# Side chains at a nanobody–RlpA interface

The target was the bacterial probable endolytic peptidoglycan transglycosylase RlpA.

Target sequence: MPQNQSAQQGASTKPEQPGTVLRGKASYYGDEFHGRKTANGEIYDRSKISAAHKTLPFGTIVRVRNLNNNKEIIVRINDRGPFVAGRVIDLSYAAARELDMLRDGVVDVEVTVLE

Starting nanobody, numbered sequentially along the chain: QVQLVESGGGLVQAGGSLRLSCAVSGRISGNYALGWFRQAPGKEREFVATINASNGDILYADSVKGRFTISRDTAKNMVFLQMNSLKIEDTALYYCAVLVYLRSGGGSLKPIEQYWGQGTQVTVSS

Folding the sequences together gives this model.
């Protein structure tokens, strides 16, 4: 008879449920970060798909949609930040290339939590 | 070098208030932000609040918006966190931080250098 245990509360940093949609601006890592450790201890590799978010748990899988061209990419959160108002996610160089945003630099995105 | 010393932590009842202070010493060049982060046992360190030293822009984690206020005293080189309406889940070791930004390449505002204090414990009891 368990129903709606609000099991998502309390115990952890507030992980967003699958289906949650966040909006804001995205940018991508500069080359100076290649080879540095990310916040979860992995090594940032500009050629691989990855992303940073302020609060989503490491390992969270999200879909990022570039609102200028509707291209999408699925990325895994392995880093923290950006800690700047209006910014929702920073993408690896490879992820930004897939979204066709390298020339634009900073684009409006929709981020959907998948898992 | 850059040193940060937090103070003001303690034991407080849920619903109560506490004010954290952080004294910042040493020279910081470039664009930077001052901030507060926290870590509960068994959890990763999480963002709480930042204030940009150049333009004053403030950002809060959603979990603390409306309850916590970050501020600074530029003359005394201090940063503060006023914590109101405290909840048990606010129990954590609170760290003061300086986040130094490289001029953005590619648009990212990722810190190139981070300086951390030793932390001050906040324990919220029911």
């Amino acid at each position: 008879m368990p129903q709606n245990q609000s099991a998502q509360q309390g115990a952890s940093t507030k992980p967003e449920q699958p289906g949650t949609v966040l909006r804001g601006k995205a940018s991508y890592y500069g080359d100076e970060f290649h080879g540095r450790k990310t916040a979860n201890g992995e090594i940032y590799d500009r050629s691989k798909i990855s992303a940073a978010h302020k609060t989503l748990p490491f390992g969270t899988i999200v879909r990022v949609r570039n609102l200028n061209n509707n291209k999408e990419i699925i990325v895994r959160i392995n880093d923290r930040g950006p800690f700047v108002a209006g910014r929702v996610i920073d993408l690896s160089y490879a992820a930004a290339r897939e979204l066709d945003m390298l020339r634009d630099g900073v684009v409006d995105v929709e981020v959907t939590v998948l898992e | 070098q850059v040193q940060l010393v937090e103070s003001g932590g303690g034991l407080v009842q849920a619903g109560g208030s506490l004010r954290l202070s952080c004294a910042v010493s040493g020279r910081i060049s470039g664009n930077y932000a001052l901030g507060w982060f926290r870590q509960a046992p068994g959890k990763e360190r999480e963002f709480v609040a930042t204030i940009n030293a150049s333009n004053g822009d403030i950002l809060y984690a959603d979990s603390v918006k409306g309850r916590f206020t970050i501020s600074r005293d530029t003359a005394k080189n201090m940063v503060f966190l006023q914590m109101n309406s405290l909840k048990i889940e606010d129990t954590a070791l609170y760290y003061c931080a300086v986040l130094v930004y490289l001029r953005s390449g590619g648009g990212s505002l990722k810190p190139i250098e981070q300086y951390w204090g030793q932390g001050t414990q906040v324990t919220v009891s029911s």

Every structure and every change in binding came from computation, not from measurement.

## CDR3 and the target surface beneath it

In this model, Gly106→Tyr appeared to leave the binder worse at binding the target. The glycine had only grazed the target's Tyr28 and Gly105, and the mutant could not be placed reliably, so no new contacts were available to explain the loss. The starting design remained the reference, the best design so far.

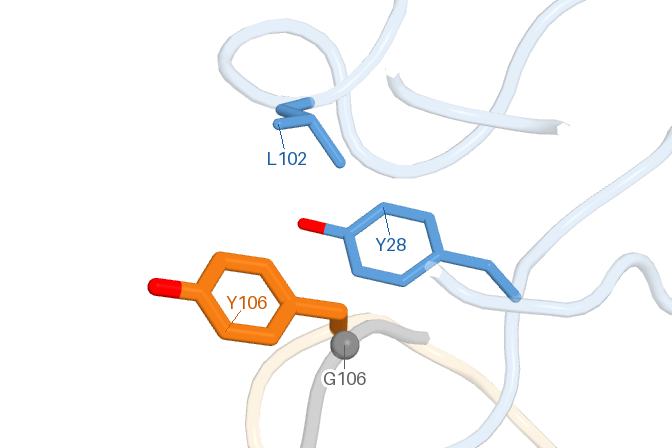
Gly106→Tyr near target Tyr28 and Leu102, with the old side chain gray, the new one orange and target residues blue. Only one of the repeated predictions is pictured each time, with dashes for its possible hydrogen bonds; only those that persist from model to model count as bonds in the text.

The Tyr101→Leu mutant was predicted to be less able to bind the target. The tyrosine had made only marginal contact with target Phe83, and the leucine version had no dependable bound structure. The aromatic ring may have helped to shape CDR3, a role that target contacts would not reveal.

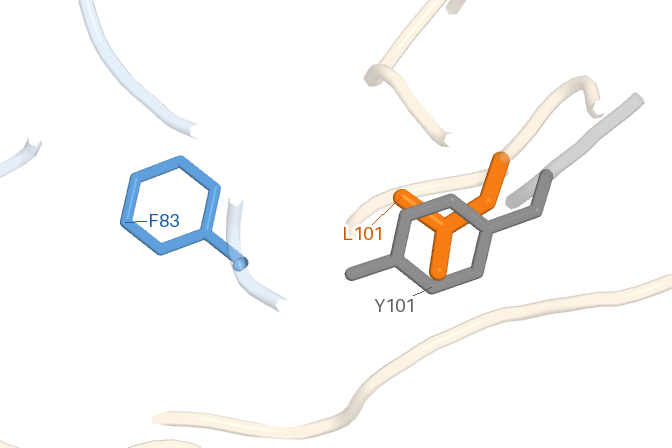
Tyr101→Leu in the binder, beside target Phe83.

Leu109→Ile came out as a loss for predicted binding. Leucine had rested against target Val84 and Arg87, whereas the mutant's placement was uncertain. Isoleucine is just as large but branches closer to the backbone, which may have restricted the loop's conformation.

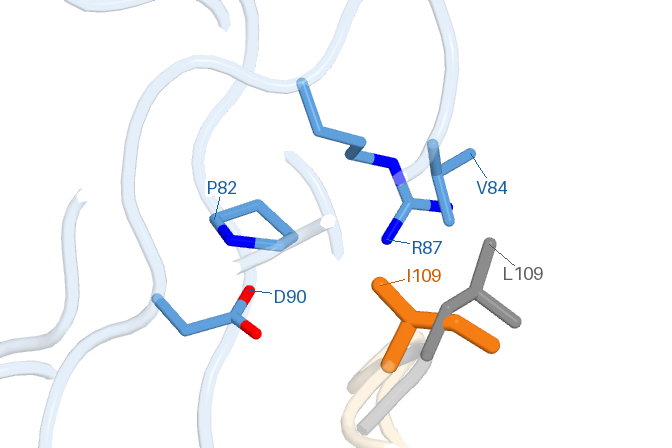
Leu109→Ile among target Pro82, Val84, Arg87 and Asp90.

For Lys110→Met, the computed result was an improvement. Lysine had lain against target Tyr29 and Phe33 and formed a salt bridge with Asp79. Methionine gave up the bridge, kept both aromatic neighbours and added packing with target Ala52, Gly81, Pro82 and Asp90. A flexible, uncharged side chain apparently suited this partly aromatic pocket well enough to outweigh the lost ion pair. This mutant became the reference.

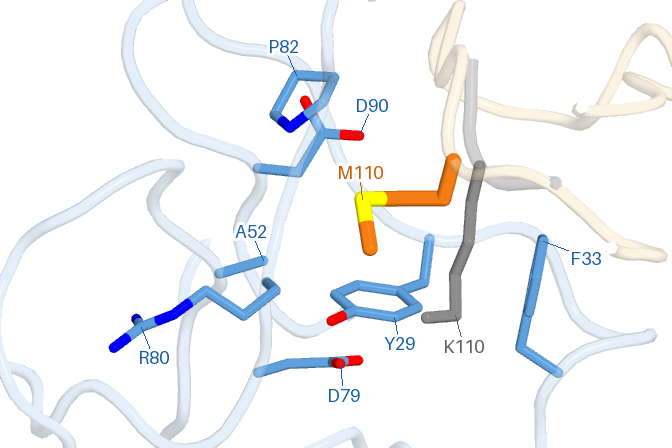
Lys110→Met with target Tyr29, Phe33, Ala52, Asp79, Pro82 and Asp90.

Following Gly107→Ser, the target was expected to be bound less well than by the reference. Glycine's backbone had hydrogen-bonded to target Arg87. Serine kept that bond, added others to target Ser27 and the backbone of Tyr28, and touched target Gly105. These extra contacts did not explain the loss, and the glycine was retained.

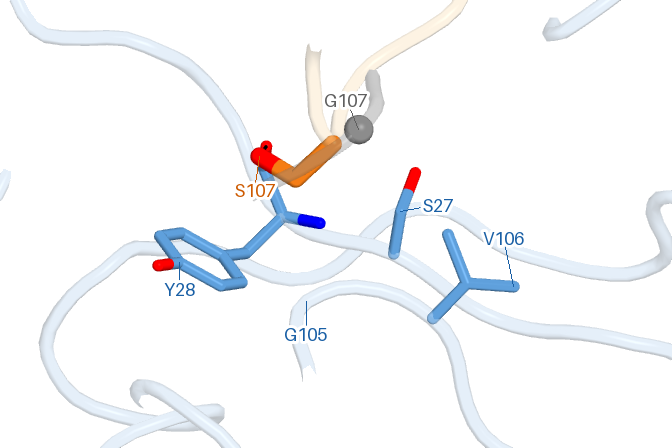
Gly107→Ser beside the target's Ser27, Tyr28, Gly105 and Val106.

## Position 59 in CDR2 and the CDR3 loop

Leu59→Glu in the binder was expected to lower affinity for the target. Leucine had packed against target Lys54, Phe83, Val84 and Ala85. Glutamate stayed in touch with the last three and formed a salt bridge with Lys54. In this setting, the ion pair may not have repaid the cost of stripping water from a carboxylate beside nonpolar groups.

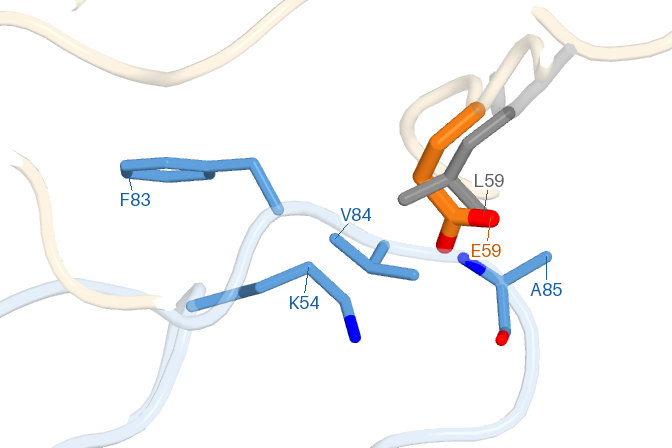
Leu59→Glu with target Lys54, Phe83, Val84 and Ala85.

In the model, Ser108→Ile appeared to make the nanobody a far poorer binder. Serine had hydrogen-bonded to target Asp90, and no convincing complex emerged with isoleucine. The substitution removed a hydroxyl and added a branched hydrocarbon, so lost polarity and crowding were both plausible causes.

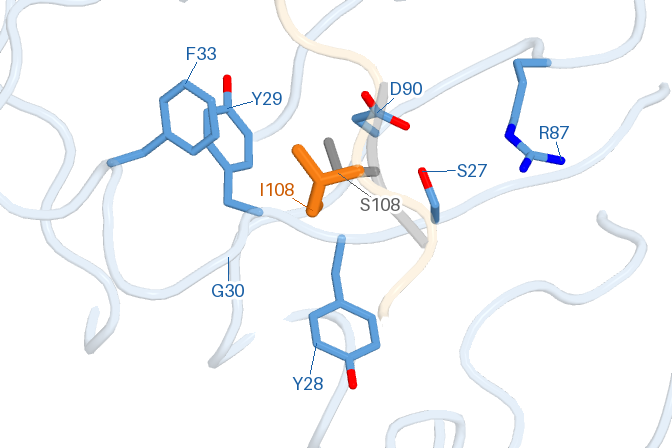
Ser108→Ile amid target Ser27, Tyr28, Tyr29, Arg87 and Asp90.

The Gly105→Leu mutant was predicted to be much less able to bind. This binder glycine had merely brushed target Tyr28, and the mutant's position on the target was unresolved. So light a contact did not account for the loss, although the loop may have needed glycine's small size or backbone freedom.

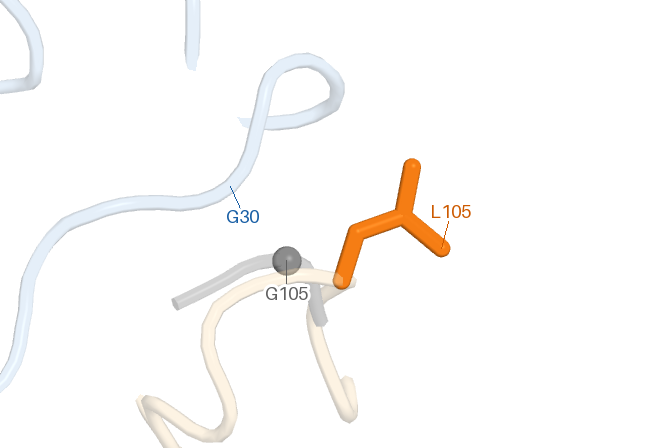
Gly105→Leu in the binder, near target Gly30.

Tyr101→Leu, tried again with Met110 present, was a large loss for modelled binding. Tyrosine had only skimmed target Phe83 and Val84, and once more the leucine mutant could not be placed with confidence. Losses in two backgrounds strengthened the inference that this ring did more than its target contacts suggested.

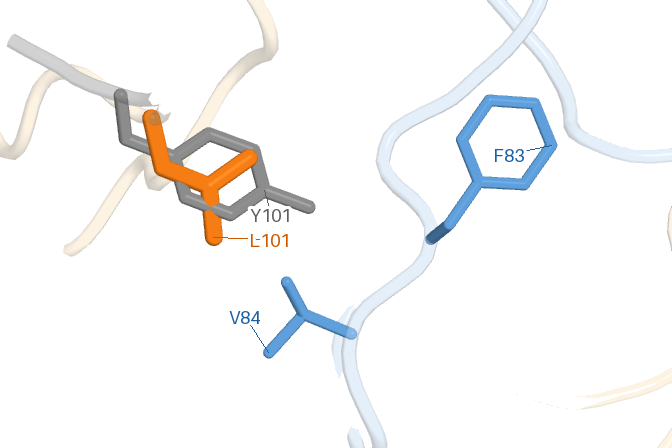
Tyr101→Leu overlaid on the reference's pose, with target Phe83 and Val84.

For Leu59→Phe/Ile112→Tyr, the prediction was a severe setback. Leu59 had covered target Lys54 and the stretch from Phe83 to Ala85. Ile112 had packed against target Glu32, Phe33 and Arg36, with a backbone hydrogen bond to Arg36. No trustworthy arrangement was found for the mutant. Either aromatic ring might have been too bulky, but their effects could not be separated.

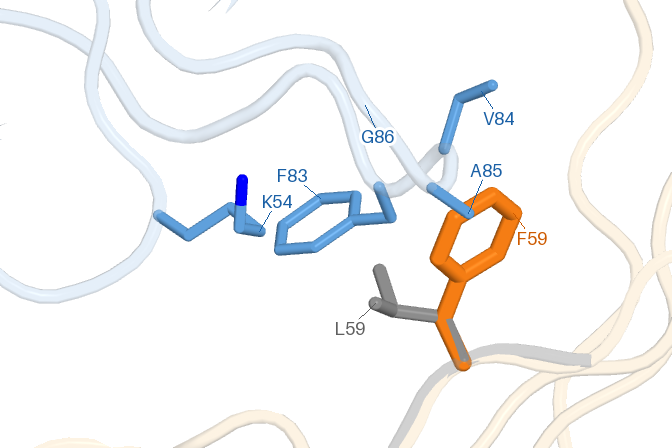
Leu59→Phe superimposed on the reference's pose, with target Lys54 and Phe83 through Gly86.

## CDR3 near target Ser27, Phe33 and Asp90

After Leu109→Gly, the target was predicted to be bound better than by the reference. Leucine's packing with target Val84 and Arg87 gave way to hydrogen bonds from the glycine backbone to target Ser27 and Asp90. Elsewhere, binder Thr50 lost its bond to the backbone of target Phe83, and binder Met110 lost contact with target Pro82. Removing the side chain probably let the main chain approach the target, which isoleucine would not have encouraged. The new reference carried Gly109 and Met110.

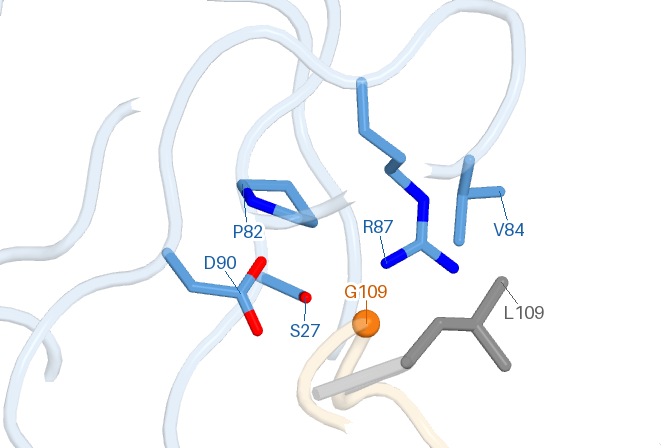
Leu109→Gly with target Ser27, Pro82, Val84, Arg87 and Asp90.

Ser108→Leu was expected to lower affinity sharply. Serine had still been bonded to target Asp90, while the leucine mutant yielded no reliable binding geometry. Leucine and isoleucine branch at different points yet fared alike, suggesting that hydrophobic bulk of either shape was unwelcome here.

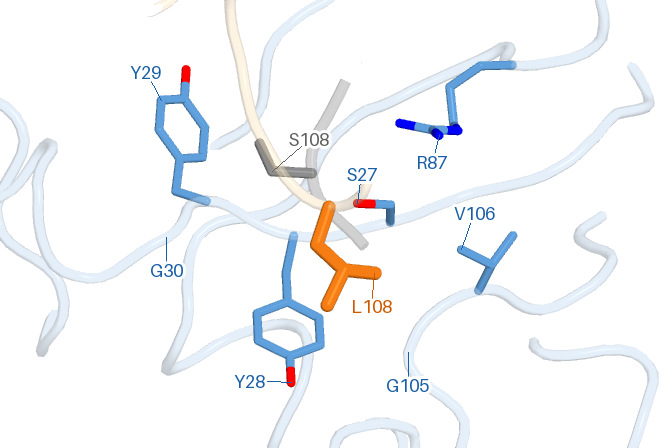
Ser108→Leu near the target's Ser27 through Gly30, Arg87, Gly105 and Val106.

As modelled, Leu99→Thr/Pro111→Ala left the binder far worse at binding the target. Leu99 had leaned on target Phe83, Pro111 had scarcely reached target Phe33, and the mutant's contacts could not be established. Threonine offers less nonpolar surface and alanine loosens a backbone that proline restrains, so either change, or both, could have been responsible.

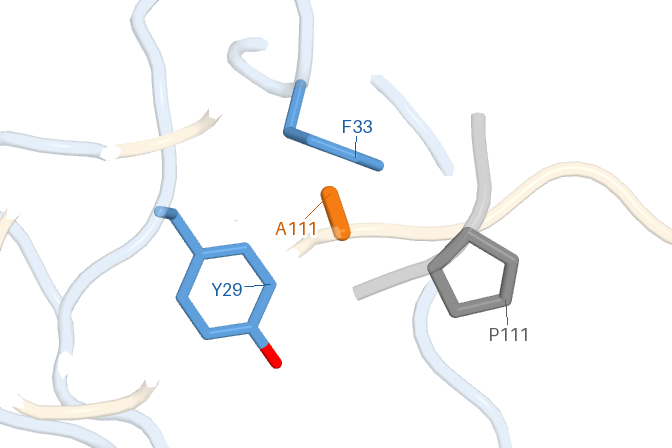
Pro111→Ala laid over the reference's pose, beside target Tyr29 and Phe33.

## CDR2 and CDR3 around the target's Phe83–Arg87 loop

The Asp57→Ser/Leu59→Tyr mutant was computed to be far less able to bind. Asp57 had hardly met target Ala85, whereas Leu59 had sat against target Lys54, Phe83 and Val84. The mutant had no well-defined bound position. Another loss involving a ring at position 59 raised suspicion of crowding, although the accompanying substitution again prevented firm attribution.

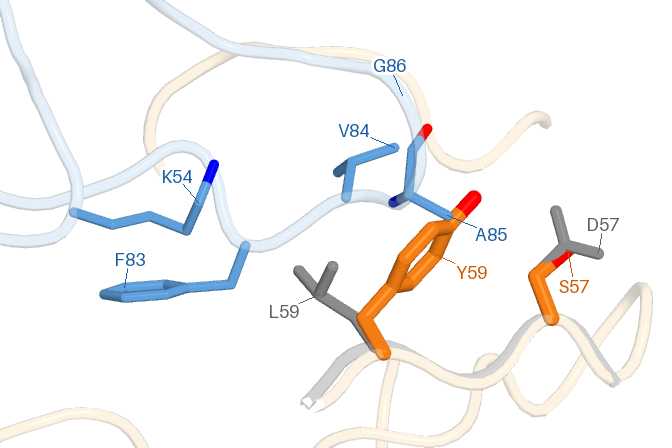
Asp57→Ser/Leu59→Tyr overlaid on the reference's pose, with target Lys54 and Phe83 through Gly86.

Leu59→Lys amounted to a heavy loss for predicted binding. Leucine's partners had included target Lys54, so the substitution plausibly brought two positive charges together while disturbing the packing with target Phe83 and Val84. The mutant complex was too uncertain to confirm that reading.

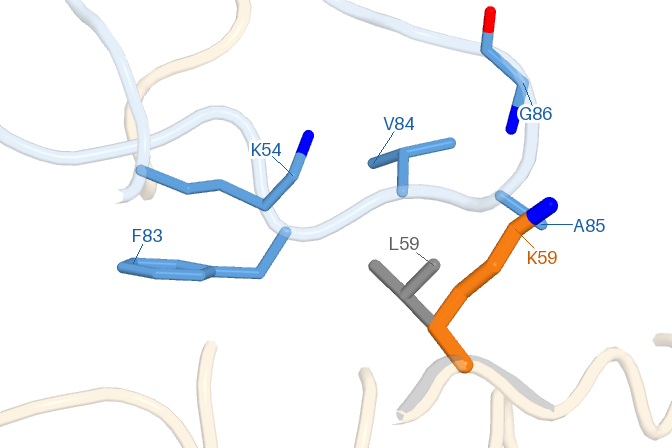
Leu59→Lys superimposed on the reference's pose, near target Lys54 and Phe83 through Gly86.

For Leu59→Phe/Gly107→Ser, the computed outcome was a major setback. In the reference, Leu59 had contacted target Lys54, Phe83 and Val84, and the Gly107 backbone had bonded to target Ser27 and Arg87. The mutant could not be positioned securely. Serine alone had been unfavorable earlier, but phenylalanine was never tested alone, so its share remained unknown.

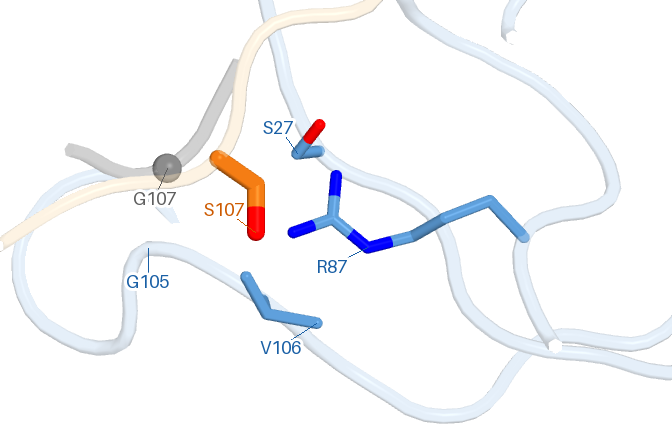
Gly107→Ser laid over the reference's pose, with the target's Ser27, Arg87, Gly105 and Val106.

Following Leu59→Glu/Gly106→Phe, the target was expected to be bound better than by the reference. Glutamate lost leucine's contact with target Phe83 but packed against Lys54, Val84 and Ala85, formed a salt bridge with Lys54 and hydrogen-bonded to the backbone of Gly86. Binder position 106, previously without a steady partner, now set its ring against target Val84. Binder Thr50 regained its bond to the backbone of target Phe83. In exchange, binder Ser108 lost its bond to target Asp90, and binder Met110 and Ile112 lost packing with target Gly81 and Glu32, respectively.

Glutamate alone had been unfavorable, but that was before Gly109 was present. The gain could therefore have come from the new ring, a better-seated glutamate or their combination. Both substitutions passed into the reference.

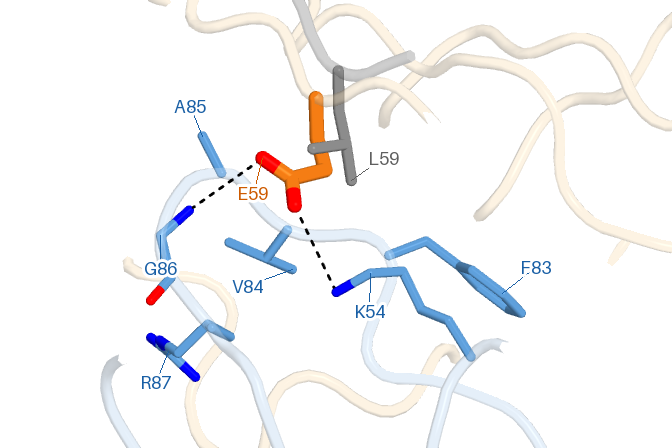
Leu59→Glu with target Lys54 and Phe83 through Arg87.

Leu102→Val/Gly107→Ser in the binder was expected to leave affinity about the same. Valine touched target Glu32 as leucine had. Serine lost glycine's backbone bond to target Arg87 and only grazed that residue and Ser27, while binder Met110 recovered its contact with target Gly81. Either serine cost less in this background or valine offset it, and neither substitution was carried forward.

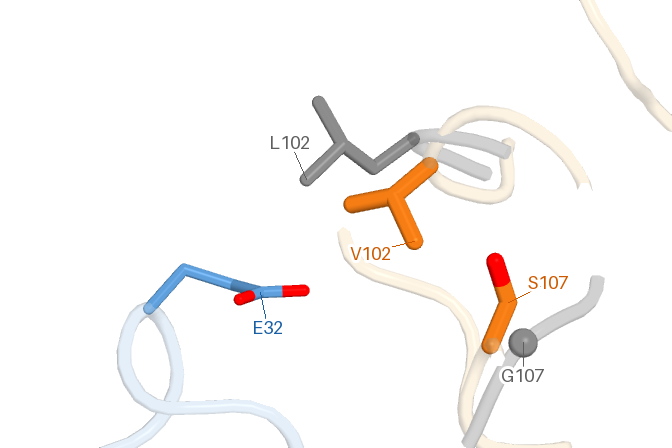
Leu102→Val/Gly107→Ser in the binder, with target Glu32.

## The interface as a whole

The best design was Leu59→Glu/Gly106→Phe/Leu109→Gly/Lys110→Met. It was predicted to bind far better than the starting nanobody, with moderate confidence in the modelled interface.

Final sequence: QVQLVESGGGLVQAGGSLRLSCAVSGRISGNYALGWFRQAPGKEREFVATINASNGDIEYADSVKGRFTISRDTAKNMVFLQMNSLKIEDTALYYCAVLVYLRSGFGSGMPIEQYWGQGTQVTVSS

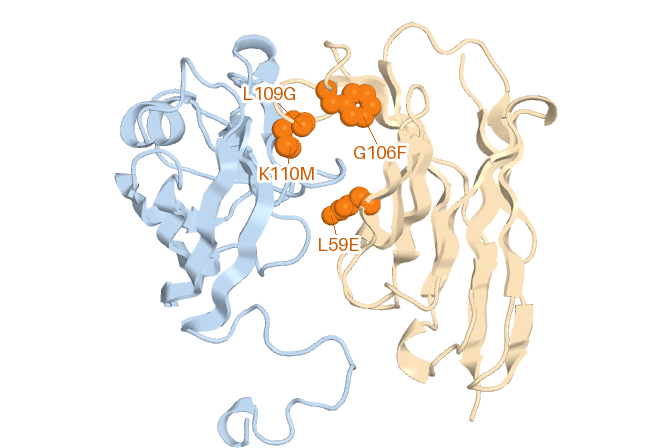
The whole final complex, with the target pale blue, the binder pale orange and side chains that differ from the start as orange spheres.

The predictions favored a CDR3 that brought its backbone to the target. Binder Gly105 and Gly107 made backbone hydrogen bonds to target Arg87, Ser108 to target Ser27, and Gly109 to target Asp90. Small residues suited all four positions. Ser108 may have mattered more for its size than for its bond to target Asp90, which the best design lacked. Next to this stretch, methionine was favored over lysine at position 110, against target Tyr29, Phe33, Ala52 and Asp90. Binder Ile112 also covered target Phe33 and bonded to Arg36, while binder Leu102 and Arg103 met target Glu32 through packing and a salt bridge.

Around target Phe83 and Val84, the favored design offered nonpolar and aromatic surface: binder Phe37, Phe47 and Leu99 against the former, and Tyr101 and Phe106 against the latter. Binder Glu44 paired with target Arg80, and Glu59 with target Lys54. The framework contacts were never varied, and glutamate was preferred to leucine at position 59 only alongside Phe106 and Gly109.

The predictions disfavored branched hydrophobic side chains at binder positions 105, 108 and 109, leucine in place of Tyr101, and lysine at 59. Aromatic residues at 59 fared badly too, though only paired substitutions tested them. Serine at 107 never accompanied a gain, and a ring at 106 was no general solution, since tyrosine alone lowered predicted binding in the starting design.